# Design review: a nanobody against a DUF4440 domain-containing protein

The target is a DUF4440 domain-containing protein from Xanthomonadales.

Target sequence: MTTRAEILELERAFWQAMVDQQPTKAAALLPEKASMVSMYGVHHFSPAEYVAMAEQGTARVTGFSFSDEEVFFPIDDVAILTYKVRQNFEVDGKPQEMICFDSTTWAKRDGKWLAAAHTETPAQQGKPA

Starting nanobody, with both chains numbered sequentially rather than by an antibody scheme: QVQLVESGGGLVQAGGSLRLSCAASGFTLSYAITRWYRQAPGKEREWVAAIPPGSIKTYYADSVKGRFTISRDNAKNTVYLQMNSLKPEDTAVYYCNVVIQLGRGISSDYWGQGTQVTVSA

A model of the two together, with the target as the first chain:
Amino acid sequence: MTTRAEILELERAFWQAMVDQQPTKAAALLPEKASMVSMYGVHHFSPAEYVAMAEQGTARVTGFSFSDEEVFFPIDDVAILTYKVRQNFEVDGKPQEMICFDSTTWAKRDGKWLAAAHTETPAQQGKPA
Amino acid sequence: QVQLVESGGGLVQAGGSLRLSCAASGFTLSYAITRWYRQAPGKEREWVAAIPPGSIKTYYADSVKGRFTISRDNAKNTVYLQMNSLKPEDTAVYYCNVVIQLGRGISSDYWGQGTQVTVSA
């Protein structure tokens, strides 16, 4: 029923909402408790907490490009997506770029796919792009 | 716990040089955007320079281009601001600021307490 392409479209919709500066659209894809894990720690948030944090940030995502995408369904209602992302962002109007390895666990609840957990790890630092 | 400690400020005559340091603890600077700001008495805080994560590209305000250089020493978890050809209008408290991307379009800012730079005529 749900395909690899549909999970990728949901992930792109989350990223596009970040690019469009519409955090409420991204938050609509979150469950009541979502997690983000990075080298800076573990963060849990509701959709409302996500919007508040996203609106207060000084870094603004301006573009993204996925590669090496893999999707698998360990059970019918869970999709695990892994990918490499080249993300573009601005701080103080100055364009910057970062390459990361990301994963998202999408879980289906009441007929709707929600981004339950996300991880992001910067690629090798100090290397030229 | 994220902490930033600036040092290296002081009194210098016009034309002189100073090197500011921003030492970080509780996170790794090489994965963060580090910025220098300054605030002169009675003025708004203004951006001076930035060094992004994992990049050799650096950015400067027009007022300091060619005179100031931002750099990062990953082994010491420290960012520097080399200030050359100093002018009286460079007199300010200089602040280190770090922007950490947490992911999912969320970021956090951290500020040091500042270091005073005074340039006499």
């Amino acid at each position: 029923m749900t395909t690899r392409a549909e999970i990728l479209e949901l992930e792109r919709a989350f990223w596009q909402a970040m690019v469009d500066q519409q955090p409420t659209k991204a938050a609509a894809l979150l469950p009541e408790k979502a997690s983000m894990v990075s080298m800076y720690g573990v963060h849990h948030f509701s959709p409302a907490e996500y919007v508040a944090m996203a609106e207060q940030g000084t870094a603004r995502v301006t573009g993204f490009s996925f590669s090496d995408e893999e999707v698998f369904f360990p059970i019918d209602d869970v999709a695990i997506l892994t990918y490499k992302v080249r993300q573009n962002f601005e701080v103080d109007g100055k364009p910057q770029e970062m390459i990361c390895f990301d994963s998202t666990t999408w879980a289906k609840r009441d007929g709707k796919w929600l981004a339950a957990a996300h991880t992001e790890t910067p690629a090798q630092q100090g290397k030229p792009a | 716990q994220v902490q930033l400690v600036e040092s290296g400020g002081g009194l210098v005559q016009a034309g002189g040089s100073l090197r500011l340091s921003c030492a970080a603890s509780g996170f790794t600077l090489s994965y963060a955007i580090t910025r220098w700001y300054r605030q002169a008495p009675g003025k708004e805080r203004e951006w001076v320079a930035a060094i992004p994560p994992g990049s050799i590209k650096t950015y400067y305000a027009d007022s300091v281009k060619g005179r100031f250089t931002i750099s990062r020493d990953n082994a010491k978890n420290t960012v520097y601001l080399q200030m050359n050809s100093l002018k009286p209008e460079d007199t300010a408290v200089y602040y280190c600021n770090v922007v950490i991307q947490l992911g999912r379009g969320i970021s956090s800012d951290y500020w040091g307490q500042g270091t005073q730079v005074t340039v006499s005529a």

All structures and binding outcomes here are computational predictions, and none comes from an assay.

## 1. D109E

Binder D109, in CDR3, rests against target T58 and hydrogen-bonds to it. D109E makes predicted binding essentially no different.

Glutamate keeps the charge but is one methylene longer, and it only grazes T58. Giving up the hydrogen bond at no clear cost suggests that it contributes little. The starting design remains the template, the best design so far on which each mutant is built.

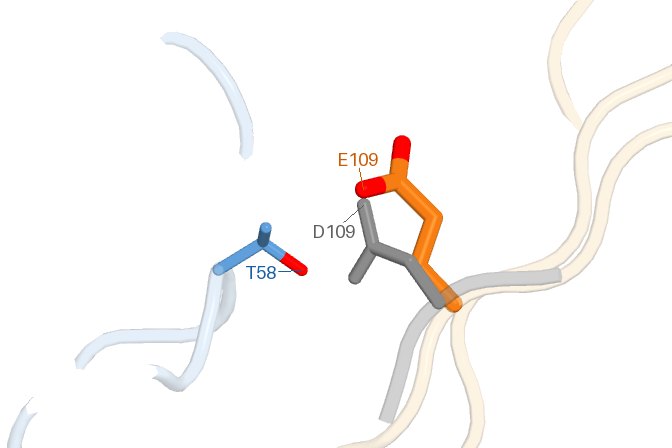
D109E beside target T58, with the old side chain in gray, the new one in orange and the target in blue. In every panel, a dashed line is a polar contact in that particular model; the description keeps to bonds found in a majority of the models.

## 2. G103Y+R104F

In CDR3, binder G103 lightly brushes target M36 and E120. Binder R104 forms a salt bridge with target E11, lies against F14, M36 and H118, and hydrogen-bonds to T104, H118 and, through its backbone, Y50. Compared with the template, G103Y+R104F produces far looser predicted binding.

The mutant cannot be placed on the target with confidence, so its contacts are unknown. Adjacent aromatic rings may crowd the site, or the loop may need glycine's flexibility. Neither change is kept.

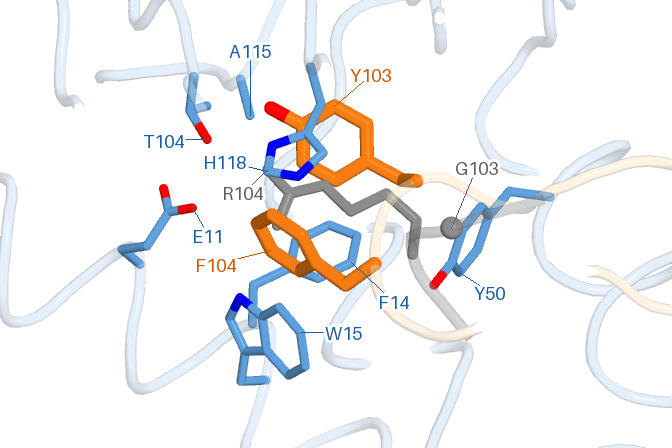
G103Y+R104F with target E11, F14, Y50, T104 and H118.

## 3. I100R

Binder I100, in CDR3, sits against target Y40. Under I100R, computed affinity for the target holds about steady.

Arginine still meets Y40, plausibly because its long aliphatic stem can stand in for a hydrophobic side chain. Elsewhere, binder Q101 leaves target M98, and binder D109 loses its hydrogen bond to target T58. The charge finds no partner, and the template stays as it is.

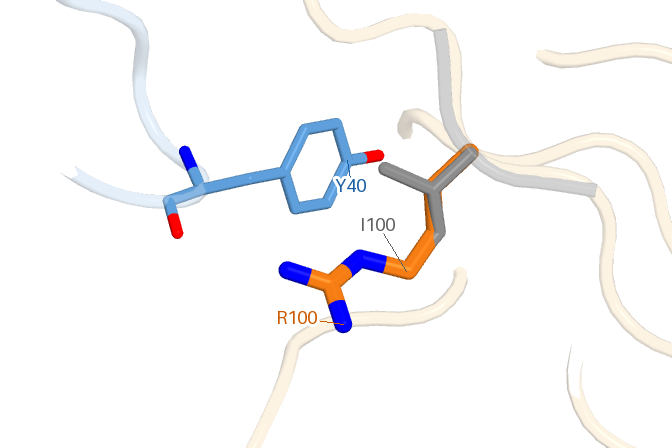
I100R next to target Y40.

## 4. P52N+P53V+I100L

The binder's CDR2 prolines, P52 and P53, touch target Q96 and M98 respectively, while binder I100 touches target Y40. The predictions indicate that P52N+P53V+I100L renders the binder more potent at binding than the template.

N52, V53 and L100 keep those partners, and the V53 backbone gains a hydrogen bond to target Q96. Binder Q101 and L102 lose contact with target A59 and H43. Proline has no backbone NH and restricts the chain, so replacing it may help CDR2 pair with this target strand, although no change is tested alone. This mutant becomes the template.

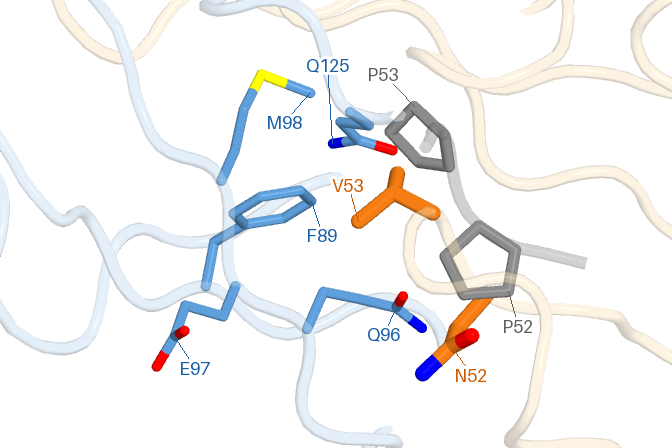
P52N+P53V with target F89, Q96, E97 and M98.

## 5. I33Q+R104L+S107E

Binder I33, in CDR1, contacts target F89, V91 and Q96, and binder R104 pairs with target E11. In CDR3, S107 touches target A59 and hydrogen-bonds to the backbone of T58 and A59. In the I33Q+R104L+S107E mutant, the binder's modelled hold on the target is far weaker.

Q33 retains only V91. L104 keeps arginine's packing and backbone bond but lacks its polar side-chain contacts. E107 preserves serine's bonds and adds contact with target G57 and another bond to T58. Among other losses, binder Q101 no longer bonds to target Q87. A polar glutamine on a hydrophobic patch is one plausible cost, but the changes cannot be separated here. The template stands.

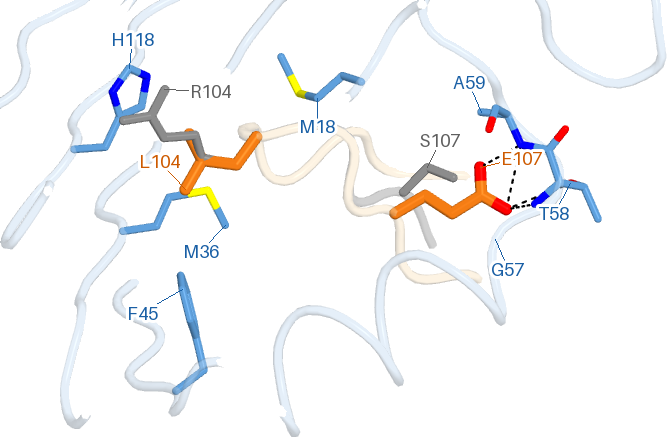
R104L+S107E with target M36, G57, T58, A59 and H118.

## 6. S30E+L100V

Binder S30, in CDR1, only just reaches target Q125, and binder L100 leans on target Y40. The S30E+L100V mutant is predicted to be a stronger binder than the template.

E30 has no stable target contact, and V100 stays on Y40. The gains appear nearby: binder T28 now meets target M39 and bonds through its backbone to Y40, while binder L102 regains target H43. The smaller, beta-branched valine may let the loops settle closer, though an indirect effect of E30 is also possible. Both changes are carried forward.

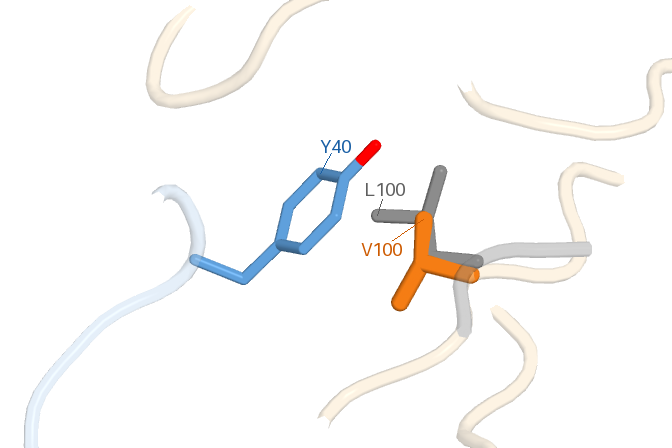
L100V beside target Y40.

## 7. Y59W+I106R+S107R

Binder Y59, in CDR2, lies along target K94. Binder I106 nestles among target M36, Y50, M53 and A54, and binder S107 holds the target backbone at T58 and A59. Y59W+I106R+S107R makes predicted binding much weaker.

The binder shifts on the target. W59 has no lasting contact, R106 moves to target A59 and F89, and R107 ends up at target Y40. Despite some new contacts, the backbone bonds from binder T28 and V53 are lost. Bulky, charged neighbours probably cannot occupy sites that suit a hydrophobic residue and a small polar one. The mutant is set aside.

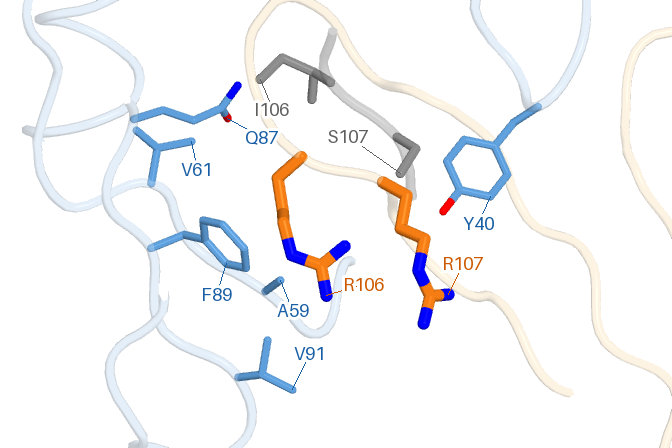
I106R+S107R, with the old binder laid onto the new pose, near target Y40, A59 and F89.

## 8. I106L

Binder I106 covers the largely nonpolar surface of target M36, Y50, M53 and A54. Compared with the template, I106L produces roughly equivalent binding in the model.

Leucine keeps the helical residues Y50, M53 and A54 and trades M36 for target F45. The patch seems to accept either branching pattern at this size. The template retains I106.

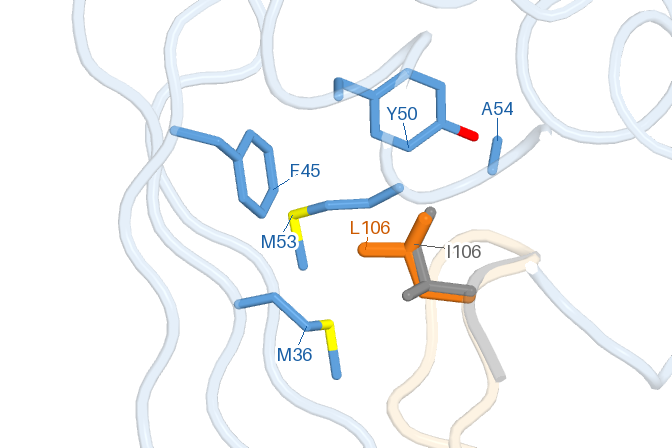
I106L among target M36, F45, Y50, M53 and A54.

## 9. I33V

Binder I33 presses against target F89, V91 and Q96. Under I33V, predicted affinity for the target goes up.

Valine keeps V91 and Q96 but no longer reaches F89, and binder T28 loses its contacts with target M39 and Y40. These losses do not explain the gain; a shorter hydrophobic side chain may simply fit with less strain. I33V joins the template.

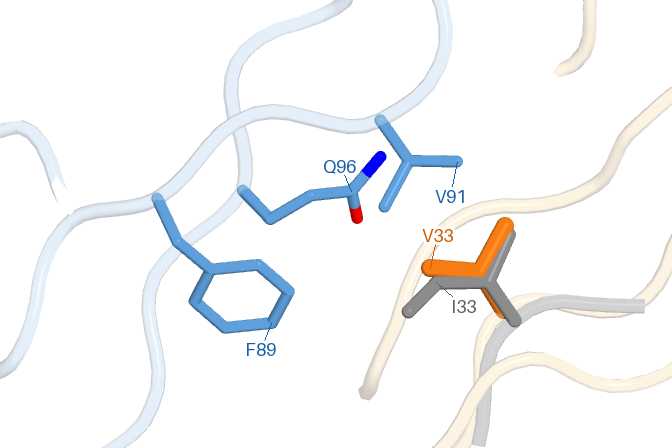
I33V facing target F89, V91 and Q96.

## 10. V100M+R104V

Binder V100 touches target Y40, while binder R104 combines packing on target F14, M36 and H118 with polar links to E11, T104 and H118. V100M+R104V is expected to render the binder less potent at binding than the template.

M100 stays on Y40. V104 keeps the packing and the backbone bond to target Y50, which it also touches, but lacks the polar side-chain links. Binder I106 loses target M36 and A54, so a branched residue at 104 or a longer one at 100 may distort CDR3. Neither is adopted.

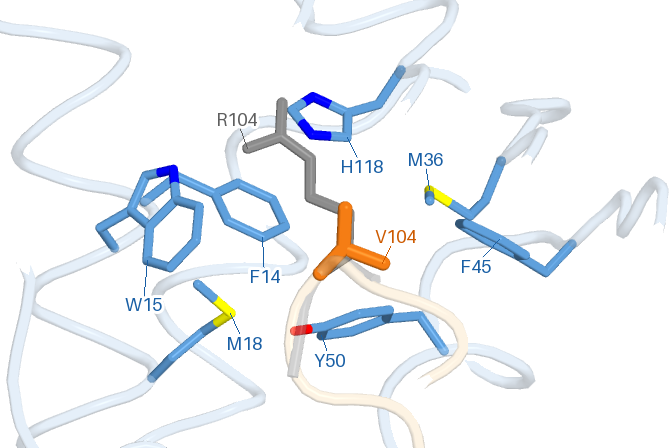
R104V with target F14, M36, Y50 and H118.

## 11. V53T

Binder V53 rests on target M98 and bonds through its backbone to target Q96. In the V53T mutant, the binder's computed hold on the target is weaker.

Threonine keeps the Q96 bond and adds one to the backbone of target E97, and binder L102 gains a backbone bond to target S38. The M98 contact, however, disappears. Since threonine and valine are nearly the same shape, nonpolar contact with methionine appears to be worth more here than extra hydrogen bonds. V53 stays.

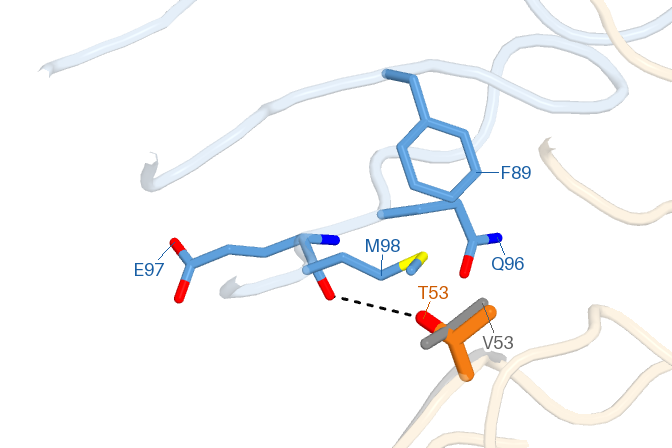
V53T alongside target Q96, E97 and M98.

## 12. V100L+I106M

Binder V100 meets target Y40, and binder I106 meets target M36, Y50, M53 and A54. The V100L+I106M mutant is modelled as a weaker binder than the template.

L100 remains on Y40, while M106 exchanges A54 for target F45. Such similar contacts leave the cause unclear. Returning to leucine may undo part of the gain from mutant 6, and flexible methionine may cost more to hold in place. The template is unchanged.

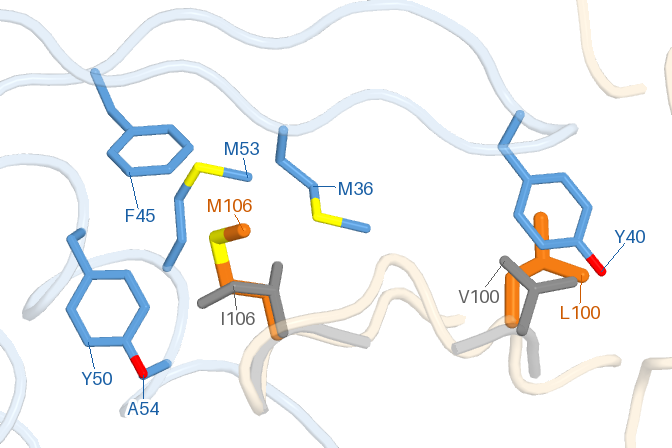
V100L+I106M with target M36, Y40, F45, Y50, M53 and A54.

## 13. R35K+D109A

Binder R35, in CDR1, lies against target V91 and D92 and forms a salt bridge with D92. Binder D109 hydrogen-bonds to target T58. R35K+D109A makes predicted binding weaker.

Lysine preserves the salt bridge and the V91 contact but loses the close fit against D92. Alanine touches T58 without bonding, and binder V99 loses its own T58 contact. Because the D109 bond seems dispensable in mutant 1, poorer packing is the likelier cause, though either change could be responsible. Both are dropped.

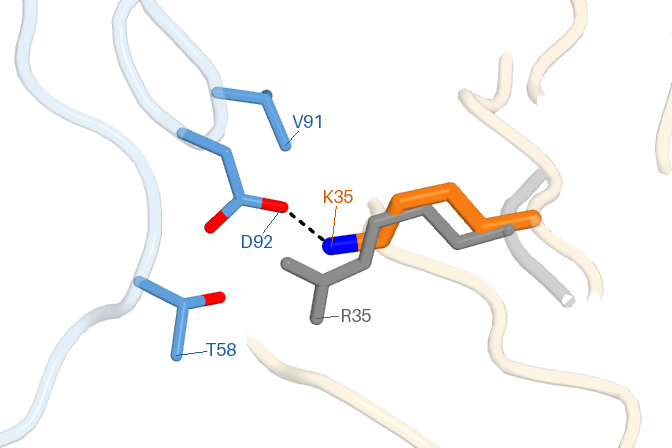
R35K near target T58, V91 and D92.

## 14. V100L+R104L+S107D

Binder V100 contacts target Y40, binder R104 bridges to target E11, and binder S107 bonds to the target backbone at T58 and A59. Compared with the template, V100L+R104L+S107D produces looser computed binding.

L100 keeps Y40, L104 gives up the polar side-chain links and adds target F45, and D107 keeps serine's bonds while adding target G57. Binder Q101 and D109 lose their hydrogen bonds to target Q87 and T58. An acid so near D109 may unsettle the loop, and leucine at 100 may also contribute. Nothing is carried forward.

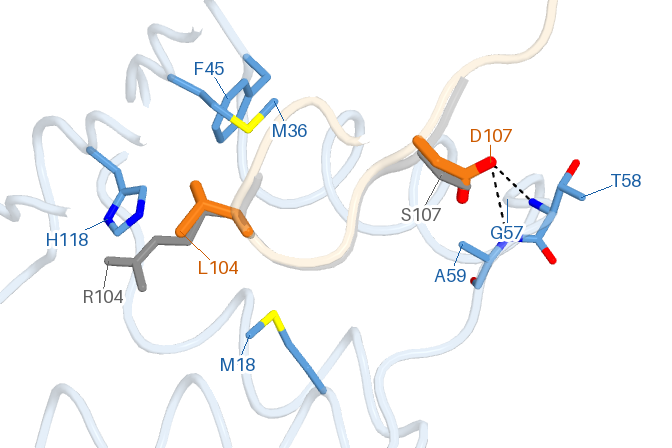
R104L+S107D with target M36, F45, G57, T58, A59 and H118.

## 15. Q101P+R104L

Binder Q101 hydrogen-bonds to target Q87 and lies against F89 and M98, while binder R104 reaches target E11, T104 and H118. Under Q101P+R104L, predicted affinity for the target goes down.

Proline keeps F89 and M98 but loses the Q87 bond. L104 retains arginine's packing and backbone bond only, and binder I106 slips off target M36 and A54. The missing Q87 bond or a stiffer CDR3 could account for the decline, though this pair alone cannot show it. The template stays.

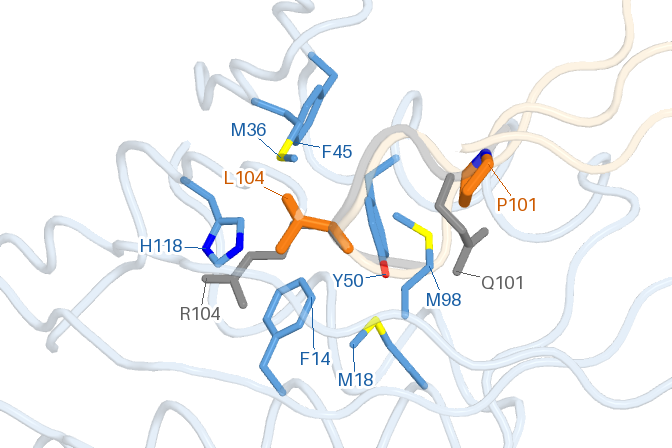
Q101P+R104L with target F14, M36, Y50, M98 and H118.

## 16. V53Y+G105T

Binder V53 engages target Q96 and M98, and binder G105, in CDR3, skims target M18, A54 and V61. V53Y+G105T is predicted to leave the binder far less potent at binding than the template.

Y53 touches target E97, M98 and Q125 and hydrogen-bonds to Q125. However, its backbone bond to Q96 is gone, as is the bond from binder N52 to the backbone of target P95. T105 contacts target W15, M18 and V61 and bonds to Y50. Despite the added contacts, the extra bulk may pry CDR2 from its strand or strain the CDR3 turn. Neither change is kept.

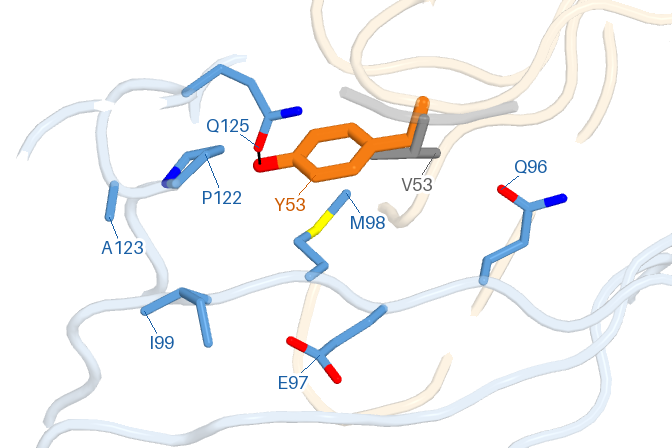
V53Y with target Q96, E97, M98 and Q125.

## 17. R104L

Binder R104 has its salt bridge to target E11, hydrogen bonds to T104 and H118, and contacts with F14, M36 and H118. In the R104L mutant, the binder's predicted hold on the target is essentially unchanged.

Leucine loses the polar side-chain links, keeps the packing and the backbone bond to target Y50, and adds target F45. Arginine's polar contacts may do little more than repay the cost of removing its charge from water. The declines in mutants 5, 14 and 15 therefore probably arise from the accompanying changes or their combination with leucine. The template keeps R104.

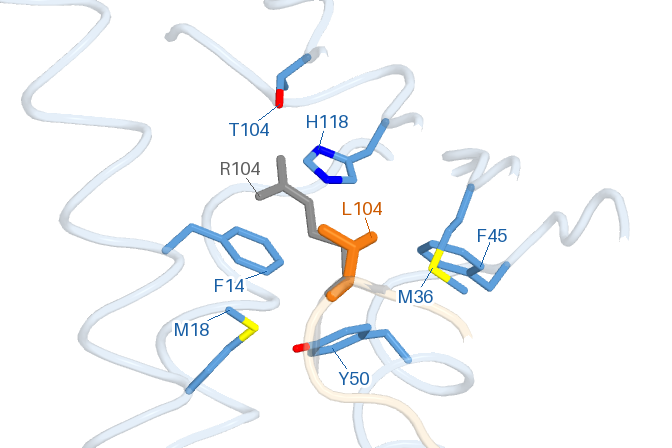
R104L among target F14, M36, F45, Y50, T104 and H118.

## The final design and what the target favors

The best design is mutant 9, which carries S30E+I33V+P52N+P53V+I100V relative to the start. It is predicted to bind far better than the starting nanobody, and its interface is modelled with confidence.

Final sequence: QVQLVESGGGLVQAGGSLRLSCAASGFTLEYAVTRWYRQAPGKEREWVAAINVGSIKTYYADSVKGRFTISRDNAKNTVYLQMNSLKPEDTAVYYCNVVVQLGRGISSDYWGQGTQVTVSA

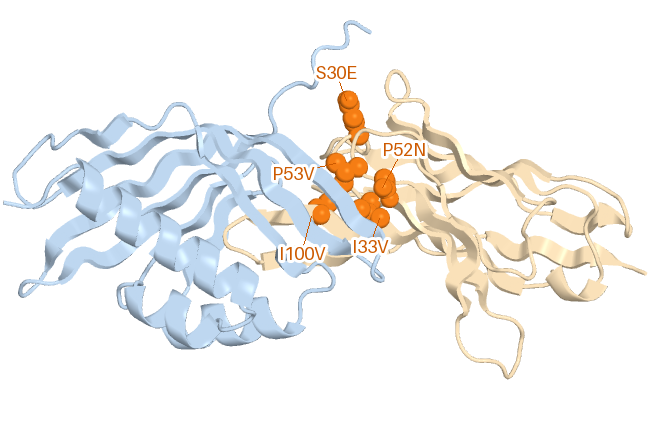
The final complex, with the target in pale blue, the binder in pale orange and the side chains that differ from the start as orange spheres.

The predictions favor a CDR3 that covers the target's nonpolar surfaces without crowding them. That means valine at binder position 100 against target Y40, though its benefit is never isolated, and isoleucine or leucine at 106 against target Y50, M53 and A54. Binder position 104 accepts arginine or leucine, both of which contact target F14, M36 and H118 and bond through the backbone to Y50. The best design also keeps binder Q101 bonded to target Q87 and binder S107 bonded to the target backbone at T58 and A59.

On the target strands, the predictions favor small hydrophobic side chains: binder V33 against target V91 and Q96, and binder V53 against target M98. Binder N52 bonds to target P95 and Q96, and binder R35 pairs with target D92.

They disfavor polar threonine at binder position 53. On the evidence of combined changes only, they also disfavor replacing binder G103 or G105, charges at 106 or 107, glutamine at 33, tyrosine at 53 and proline at 101. Overall, they reward close nonpolar fit and intact backbone hydrogen bonds more than added bulk or extra polar contacts.